Nanobody substitutions against Immunity protein 22

Target, Immunity protein 22 from Bacillota: MKTYYVWIGTFEECDFEEYWDNETYENETELWKKGQRAKPGEDLKCGFCKEMGLEEFDKKDFWFSVRTSLCNTRELAKDYIADLDEFERKCKEKGILEGNVIWGVSVDDFPDLEPEACGSMAYVGEVEC

Starting nanobody, numbered sequentially: QLQLVESGGGLVQAGGSMRLSCAASGTVSEYAVGWHRQAPGKQRELVARIVFGYTKYDDSVKGRFTISRDNTKNTVYLQMNSLKVEDTAVYYCAAMALTYRPPTGDDGHYWGQGTQVTVSS

Backbone model:
Amino acid sequence: MKTYYVWIGTFEECDFEEYWDNETYENETELWKKGQRAKPGEDLKCGFCKEMGLEEFDKKDFWFSVRTSLCNTRELAKDYIADLDEFERKCKEKGILEGNVIWGVSVDDFPDLEPEACGSMAYVGEVEC
Amino acid sequence: QLQLVESGGGLVQAGGSMRLSCAASGTVSEYAVGWHRQAPGKQRELVARIVFGYTKYDDSVKGRFTISRDNTKNTVYLQMNSLKVEDTAVYYCAAMALTYRPPTGDDGHYWGQGTQVTVSS
Repeated sequence: MKTYYVWIGTFEECDFEEYWDNETYENETELWKKGQRAKPGEDLKCGFCKEMGLEEFDKKDFWFSVRTSLCNTRELAKDYIADLDEFERKCKEKGILEGNVIWGVSVDDFPDLEPEACGSMAYVGEVEC
Repeated sequence: QLQLVESGGGLVQAGGSMRLSCAASGTVSEYAVGWHRQAPGKQRELVARIVFGYTKYDDSVKGRFTISRDNTKNTVYLQMNSLKVEDTAVYYCAAMALTYRPPTGDDGHYWGQGTQVTVSS
């Protein structure tokens, strides 16, 4: 099992990809390093990287689920979280009742993140998955 | 791993119409599927996306392009009407998994090889 920072959010249809997908910024950064393009601006970063102050993160470092409609926290978490009772309790303590996206990022790979800096999603806590 | 194959691109006169197809090796309803385009020297940009029957369009194509999905054929279409020279680009089909979990080995985001659309005046 690994420990993840876990968030729950509500995104309009089709919007979550812009939040996690940093590929365009990372590709432009590589072209800049080769002398082929200008240095990309911060505005080209995905939403998560902007909020966390990151340049990149590895695809192995996260998981997510996107649902068709709002779900309670237990339903969102059921395939990811080891202790669903504990997770649901953490959510309730923070007033997090539902969402349509759950998002987890590896603590071991990002030990110095400030997860409360996320303005786009509600931070639940560090969770074993 | 999901495989995506685009078809339907080519040369078309301004004002004309064209339909792109994106055939998937798996169940497209499990993905947010979209079309992106990249003109020479420009960044790749989202054109249209469909997820759970909801659609989103870039403002530059709204009212002219229509994205649709045929779940029985695992195919997503982009109907492009009233084409303009500035629509000239390589069009890529992309799918984002609605559920992603390592260590599947996948990055949750799959791209086709692209199909060229050239609009002549």

All structures and outcomes below are computed predictions that have not been checked by measurement.

1. Problem: What does His109Asn, in the nanobody's CDR3, do? Solution: Computed binding stays about the same, and the parent sequence is retained. Histidine hydrogen-bonds to target Glu17 and Asp21 and rests against Trp20, whereas asparagine only grazes the target. The histidine's contacts therefore seem to add little.

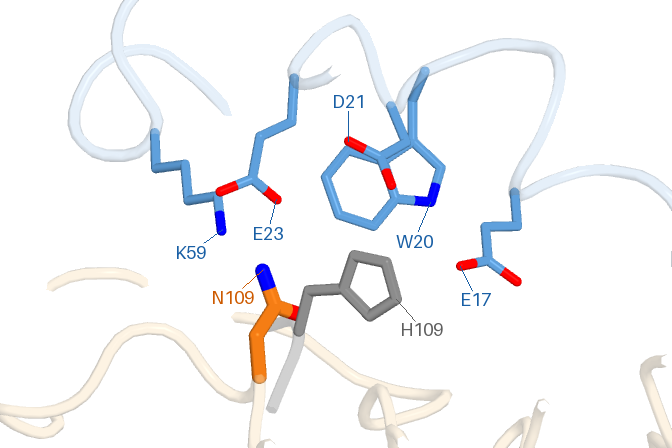
His109Asn, with the old side chain gray, the new one orange, and target residues, including Glu17, Trp20 and Asp21, blue. Each close-up shows one of several predicted models, with close polar atoms joined by dashes; the description keeps to bonds found in a majority of the models.

2. Problem: How does His109Arg compare? Solution: Predicted binding is stronger, and this mutant becomes the parent sequence. Arginine gives up the packing against target Trp20 but forms salt bridges with Glu17, Asp21 and Glu23. A long, positively charged side chain probably suits this acidic patch better than the largely neutral histidine.

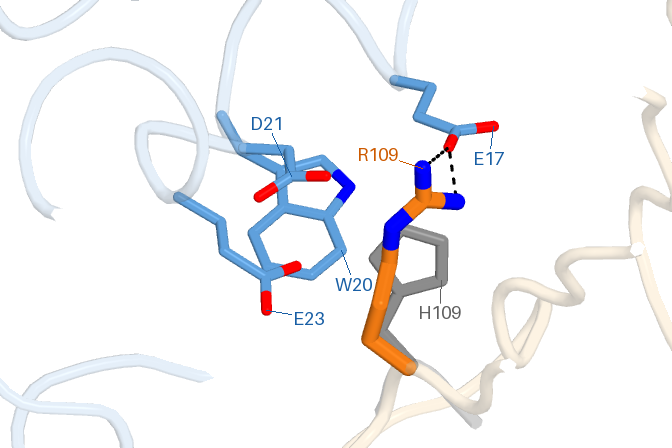
His109Arg beside target Glu17, Trp20, Asp21 and Glu23.

3. Problem: What follows from Arg49Gly in CDR2? Solution: Computed binding goes down, so Arg49 stays. The arginine hydrogen-bonds to the backbone of target Cys14 and pairs with the charges of Glu17 and Glu18. Glycine, having no side chain to reach these acids, merely brushes Cys14.

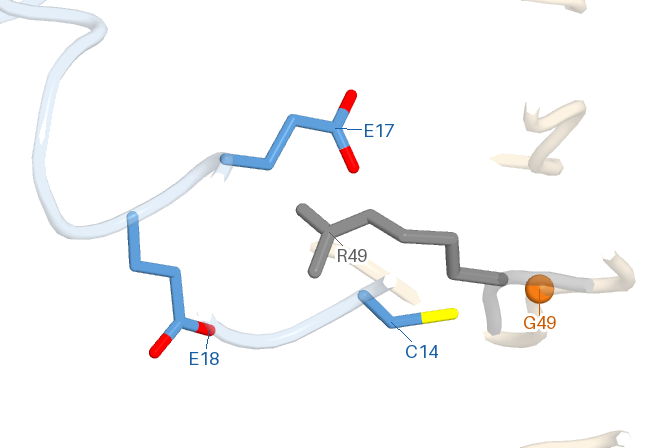
Arg49Gly with target Cys14, Glu17 and Glu18.

4. Problem: How does Phe52Leu, also in CDR2, fare? Solution: The mutant is expected to be a much weaker binder and is set aside. Phenylalanine lies against target Val66, Arg67 and Thr68, while leucine retains only Thr68. Both are hydrophobic, so the breadth of the flat ring appears to matter.

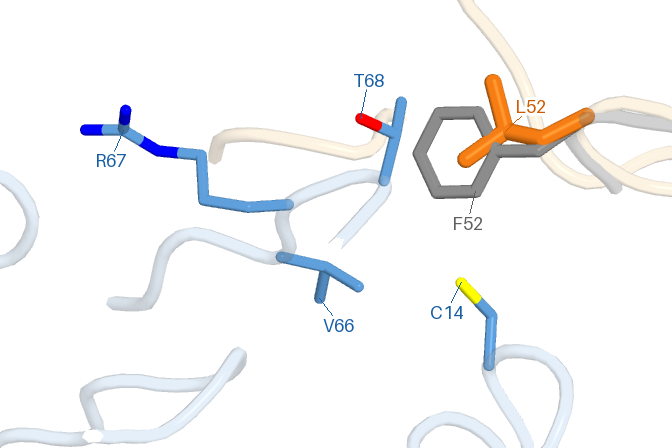
Phe52Leu near target Val66, Arg67 and Thr68.

5. Problem: What is the effect of Ala32His in CDR1? Solution: It is predicted to destabilize the complex greatly, and alanine is kept. Alanine makes only glancing contact with target Glu17, as histidine does with Glu13, Glu17 and Val66. Elsewhere, binder Met96 gains contact with target Phe64, while binder Phe52 loses target Arg67. The larger ring may disturb nearby packing, though the contacts do not clearly explain so large a drop.

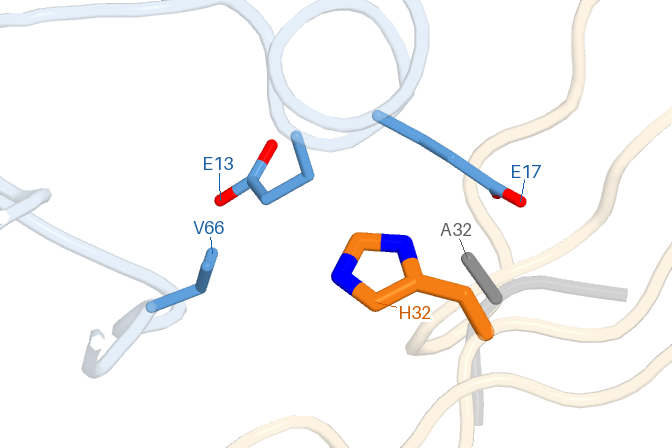
Ala32His with target Glu13, Glu17 and Val66.

6. Problem: What happens with Tyr100His in CDR3? Solution: Predicted binding is weaker, so tyrosine remains. It packs against target Lys59, Phe62 and Phe64 and hydrogen-bonds to the Lys59 backbone. Histidine preserves the main-chain bond to target Phe64, but otherwise bonds to the Phe62 backbone and leans on Phe62 and Trp63. Its smaller ring probably cannot span the same surface.

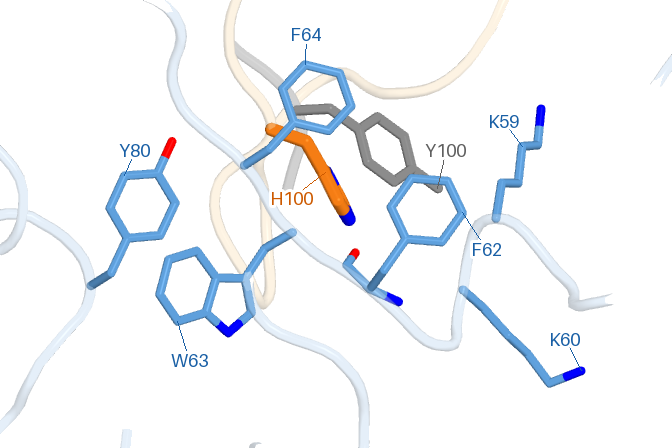
Tyr100His among target Lys59, Phe62, Trp63 and Phe64.

7. Problem: Back in CDR2, what does Arg49Pro do? Solution: Computed binding goes down, leaving the parent sequence unchanged. Proline still touches target Cys14 but loses the hydrogen bond to it and the salt bridges to Glu17 and Glu18. Binder Asp107 also loses its salt bridge to target Lys59, and binder Trp111 its hydrogen bond to target Glu23. As with glycine, the missing charge is a likely cause.

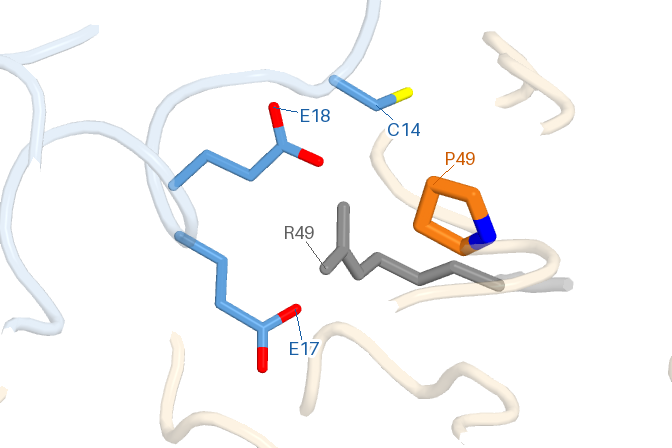
Arg49Pro beside target Cys14, Glu17 and Glu18.

8. Problem: How does the CDR2 substitution Lys56Leu perform? Solution: Predicted binding is far weaker, and lysine stays. Leucine maintains contact with target Cys14 but cannot replace the salt bridges to Asp15 and Glu18, suggesting that charge matters here. Binder Arg49 also loses its bridge to target Glu18, and binder Phe52 its packing against target Arg67. A new hydrogen bond from binder Thr99 to target Ser65 evidently fails to compensate.

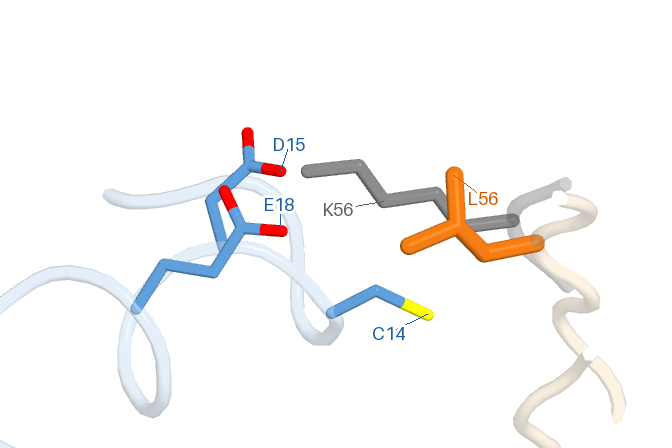
Lys56Leu with target Cys14, Asp15 and Glu18.

9. Problem: What comes of Arg109Asp in CDR3? Solution: This mutant is expected to be a far weaker binder and is dropped. No reliable bound arrangement emerges, so its contacts cannot be described. Aspartate would plausibly be repelled by target Glu17, Asp21 and Glu23, the acids that arginine pairs with.

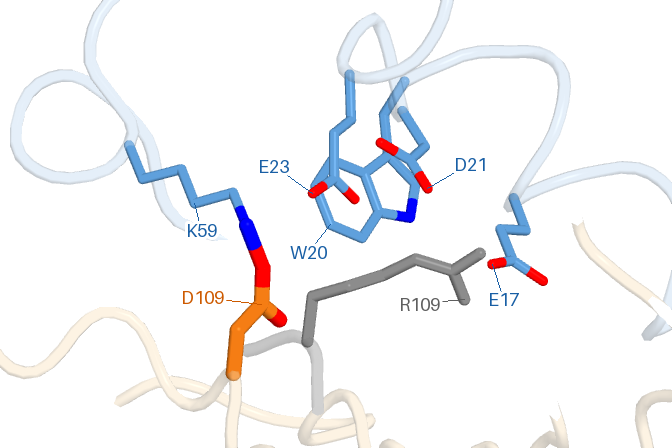
Arg109Asp with target Glu17, Asp21 and Glu23.

10. Problem: How does Arg101Pro in CDR3 affect the complex? Solution: It is predicted to destabilize it, so arginine is retained. A hydrogen bond to the backbone of target Asp79 and packing against Tyr80 give way to contact with Trp63. Neighbouring binder Pro102 also loses its packing against target Lys60 and Phe62, perhaps because consecutive prolines constrain the loop awkwardly.

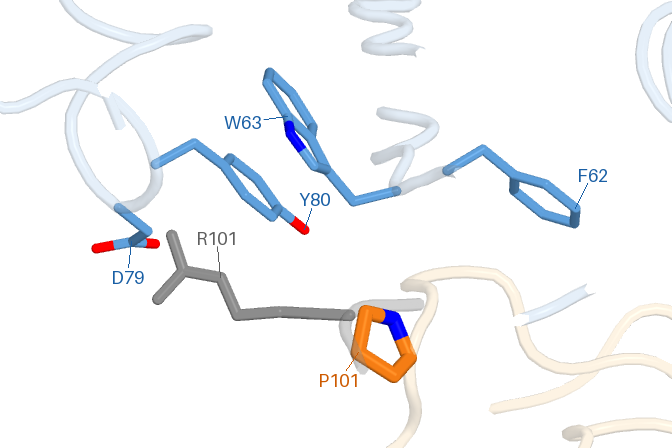
Arg101Pro near target Phe62, Trp63, Asp79 and Tyr80.

11. Problem: What does Arg49Trp do in CDR2? Solution: Computed binding goes down sharply, and the substitution is discarded. The mutant cannot be placed on the target with confidence. Tryptophan lacks the charge to pair with target Glu17 and Glu18, and its bulk may be hard to accommodate.

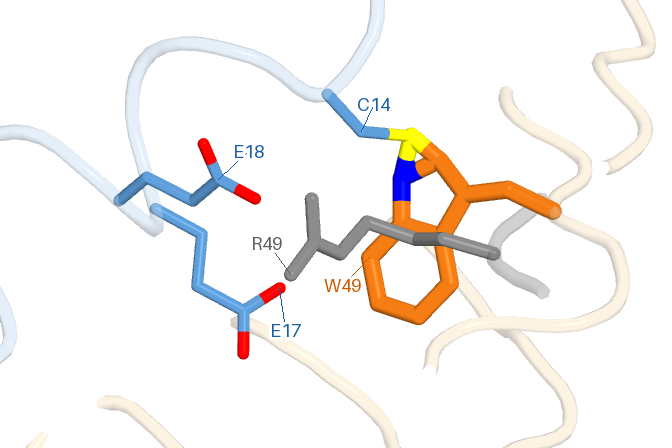
Arg49Trp with target Cys14, Glu17 and Glu18.

12. Problem: What is the result of Gly53Glu in CDR2? Solution: Computed binding goes up, and Glu53 joins Arg109 in the parent sequence. Neither glycine nor glutamate makes lasting contact with the target, so the contacts leave this gain unexplained.

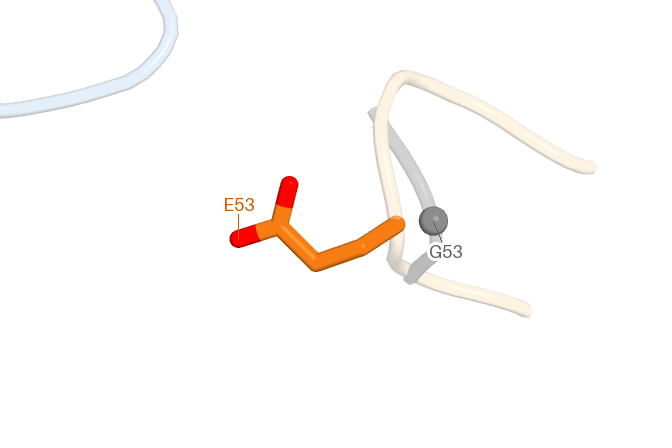
Gly53Glu, with no target residue near enough to draw.

13. Problem: How does Arg49His fare in this parent sequence? Solution: Predicted binding is much weaker, so Arg49 is kept. Here arginine forms salt bridges with target Asp15, Glu17 and Glu18, whereas histidine touches Cys14 and hydrogen-bonds to Glu17. Hydrogen bonding alone appears a poor replacement for a positive charge among these acids.

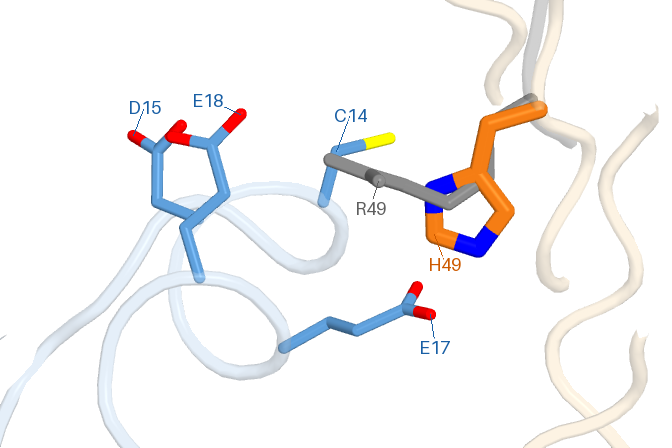
Arg49His beside target Cys14, Asp15, Glu17 and Glu18.

14. Problem: What happens with Arg109Lys in CDR3? Solution: Predicted binding is essentially unchanged, and the parent sequence keeps arginine. In this background both residues form salt bridges with target Glu17 and Asp21; with lysine, binder Met96 also reaches target Phe64. Taken with the other variants at 109, this suggests that positive charge matters more than exact shape.

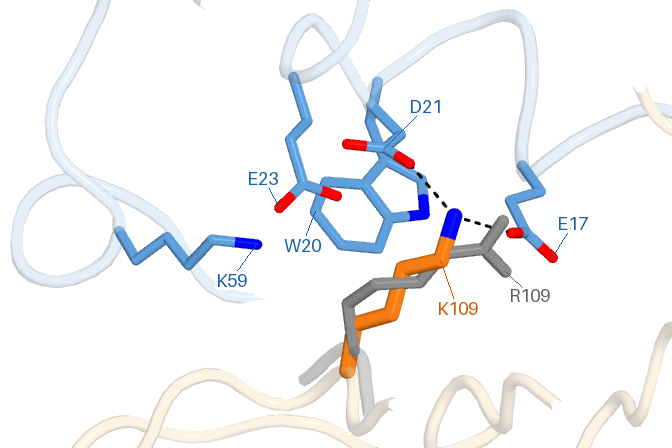
Arg109Lys near target Glu17, Asp21 and Glu23.

15. Problem: What does the adjacent substitution Gly108Pro do? Solution: It is predicted to stabilize the complex greatly and enters the parent sequence. Glycine scarcely reaches target Trp20, while proline nestles against Trp20, Lys59, Phe62 and Phe64. Its ring probably fills a largely aromatic hollow and may also stiffen the loop in a suitable shape.

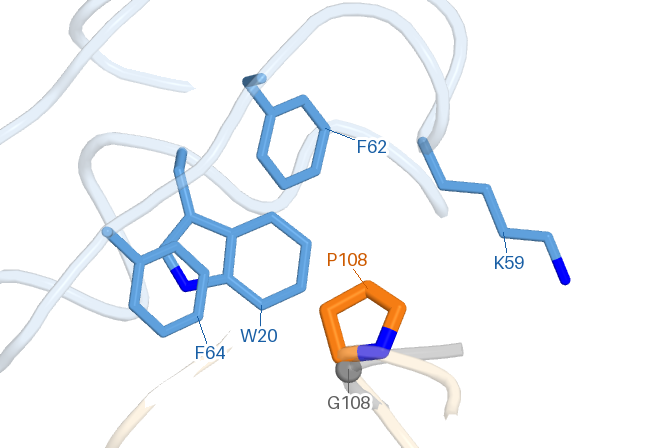
Gly108Pro among target Trp20, Lys59, Phe62 and Phe64.

16. Problem: With binder Glu53 and Pro108 in place, how does Arg49Pro fare? Solution: Computed binding goes down steeply, and arginine stays. The salt bridges to target Glu17 and Glu18 vanish, and proline finds no stable contact. The nanobody shifts, with its framework Gln43 leaving target Glu28 and Leu44 and its Val51 leaving target Cys14. Arg49 may therefore help orient the whole binder.

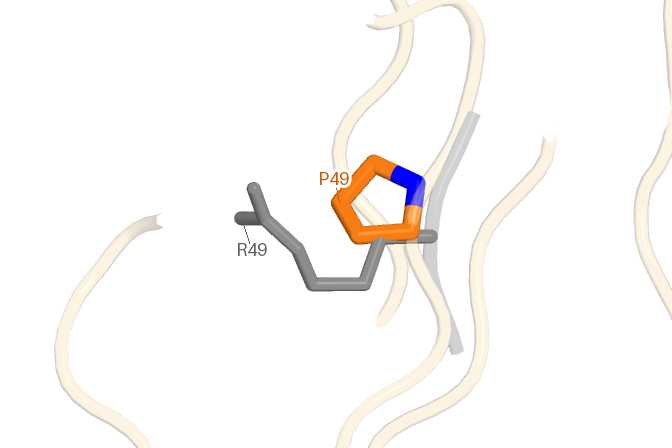
Arg49Pro, with the old binder overlaid on the new pose and no target residue close enough to show.

17. Problem: What is the effect of Tyr100Asn in CDR3? Solution: The mutant is expected to be a much weaker binder and is not kept. Asparagine retains the packing and main-chain bond with target Phe64 and bonds to the Phe62 backbone, but loses Lys59 and the packing against Phe62. Binder Arg101 and Pro102 exchange contacts with target Lys60, Phe62 and Trp63 for new ones with Asp79 and Tyr80. As with histidine, a shorter side chain seems unable to fill tyrosine's place.

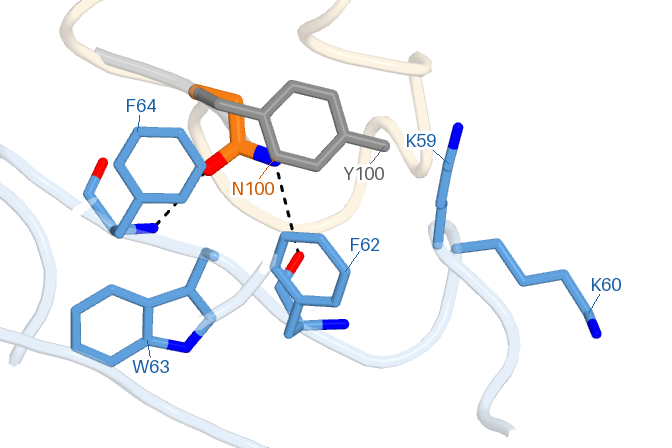
Tyr100Asn with target Lys59, Lys60, Phe62, Trp63 and Phe64.

The best design overall, Gly53Glu/Gly108Pro/His109Arg, has a confidently modelled interface and is predicted to bind far more strongly than the start.

Final sequence: QLQLVESGGGLVQAGGSMRLSCAASGTVSEYAVGWHRQAPGKQRELVARIVFEYTKYDDSVKGRFTISRDNTKNTVYLQMNSLKVEDTAVYYCAAMALTYRPPTGDDPRYWGQGTQVTVSS

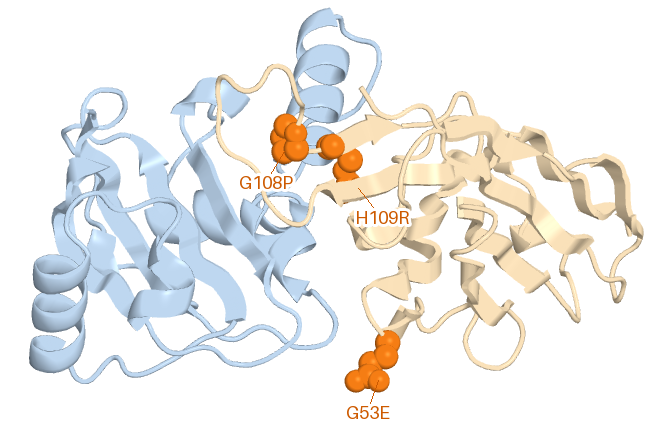
The final complex, with the target pale blue, the nanobody pale orange and the Gly53Glu/Gly108Pro/His109Arg side chains as orange spheres.

The predictions favor a binder that meets the target's acidic stretch, from Asp15 to Asp21, with positive charges: Arg49, Lys56, and arginine or lysine at 109. They also favor close packing, with binder Tyr100 and Pro108 against target Lys59, Phe62 and Phe64, binder Arg101 against target Trp63 and Tyr80, and binder Phe52 against target Arg67 and Thr68. Main-chain hydrogen bonds join binder Leu98 and Tyr100 to the target strand at Val66 and Phe64. Glutamate is preferred to glycine at binder position 53, for reasons that remain unclear.

In the binder, the predictions argue against removing the charge at 49 or 56, reversing it at 109, shrinking the aromatic side chains at 52 or 100, and enlarging Ala32 to histidine. Proline depends on its site: it is favored at 108, where it adds packing, and disfavored at 49 and 101, where it removes an arginine's polar contacts.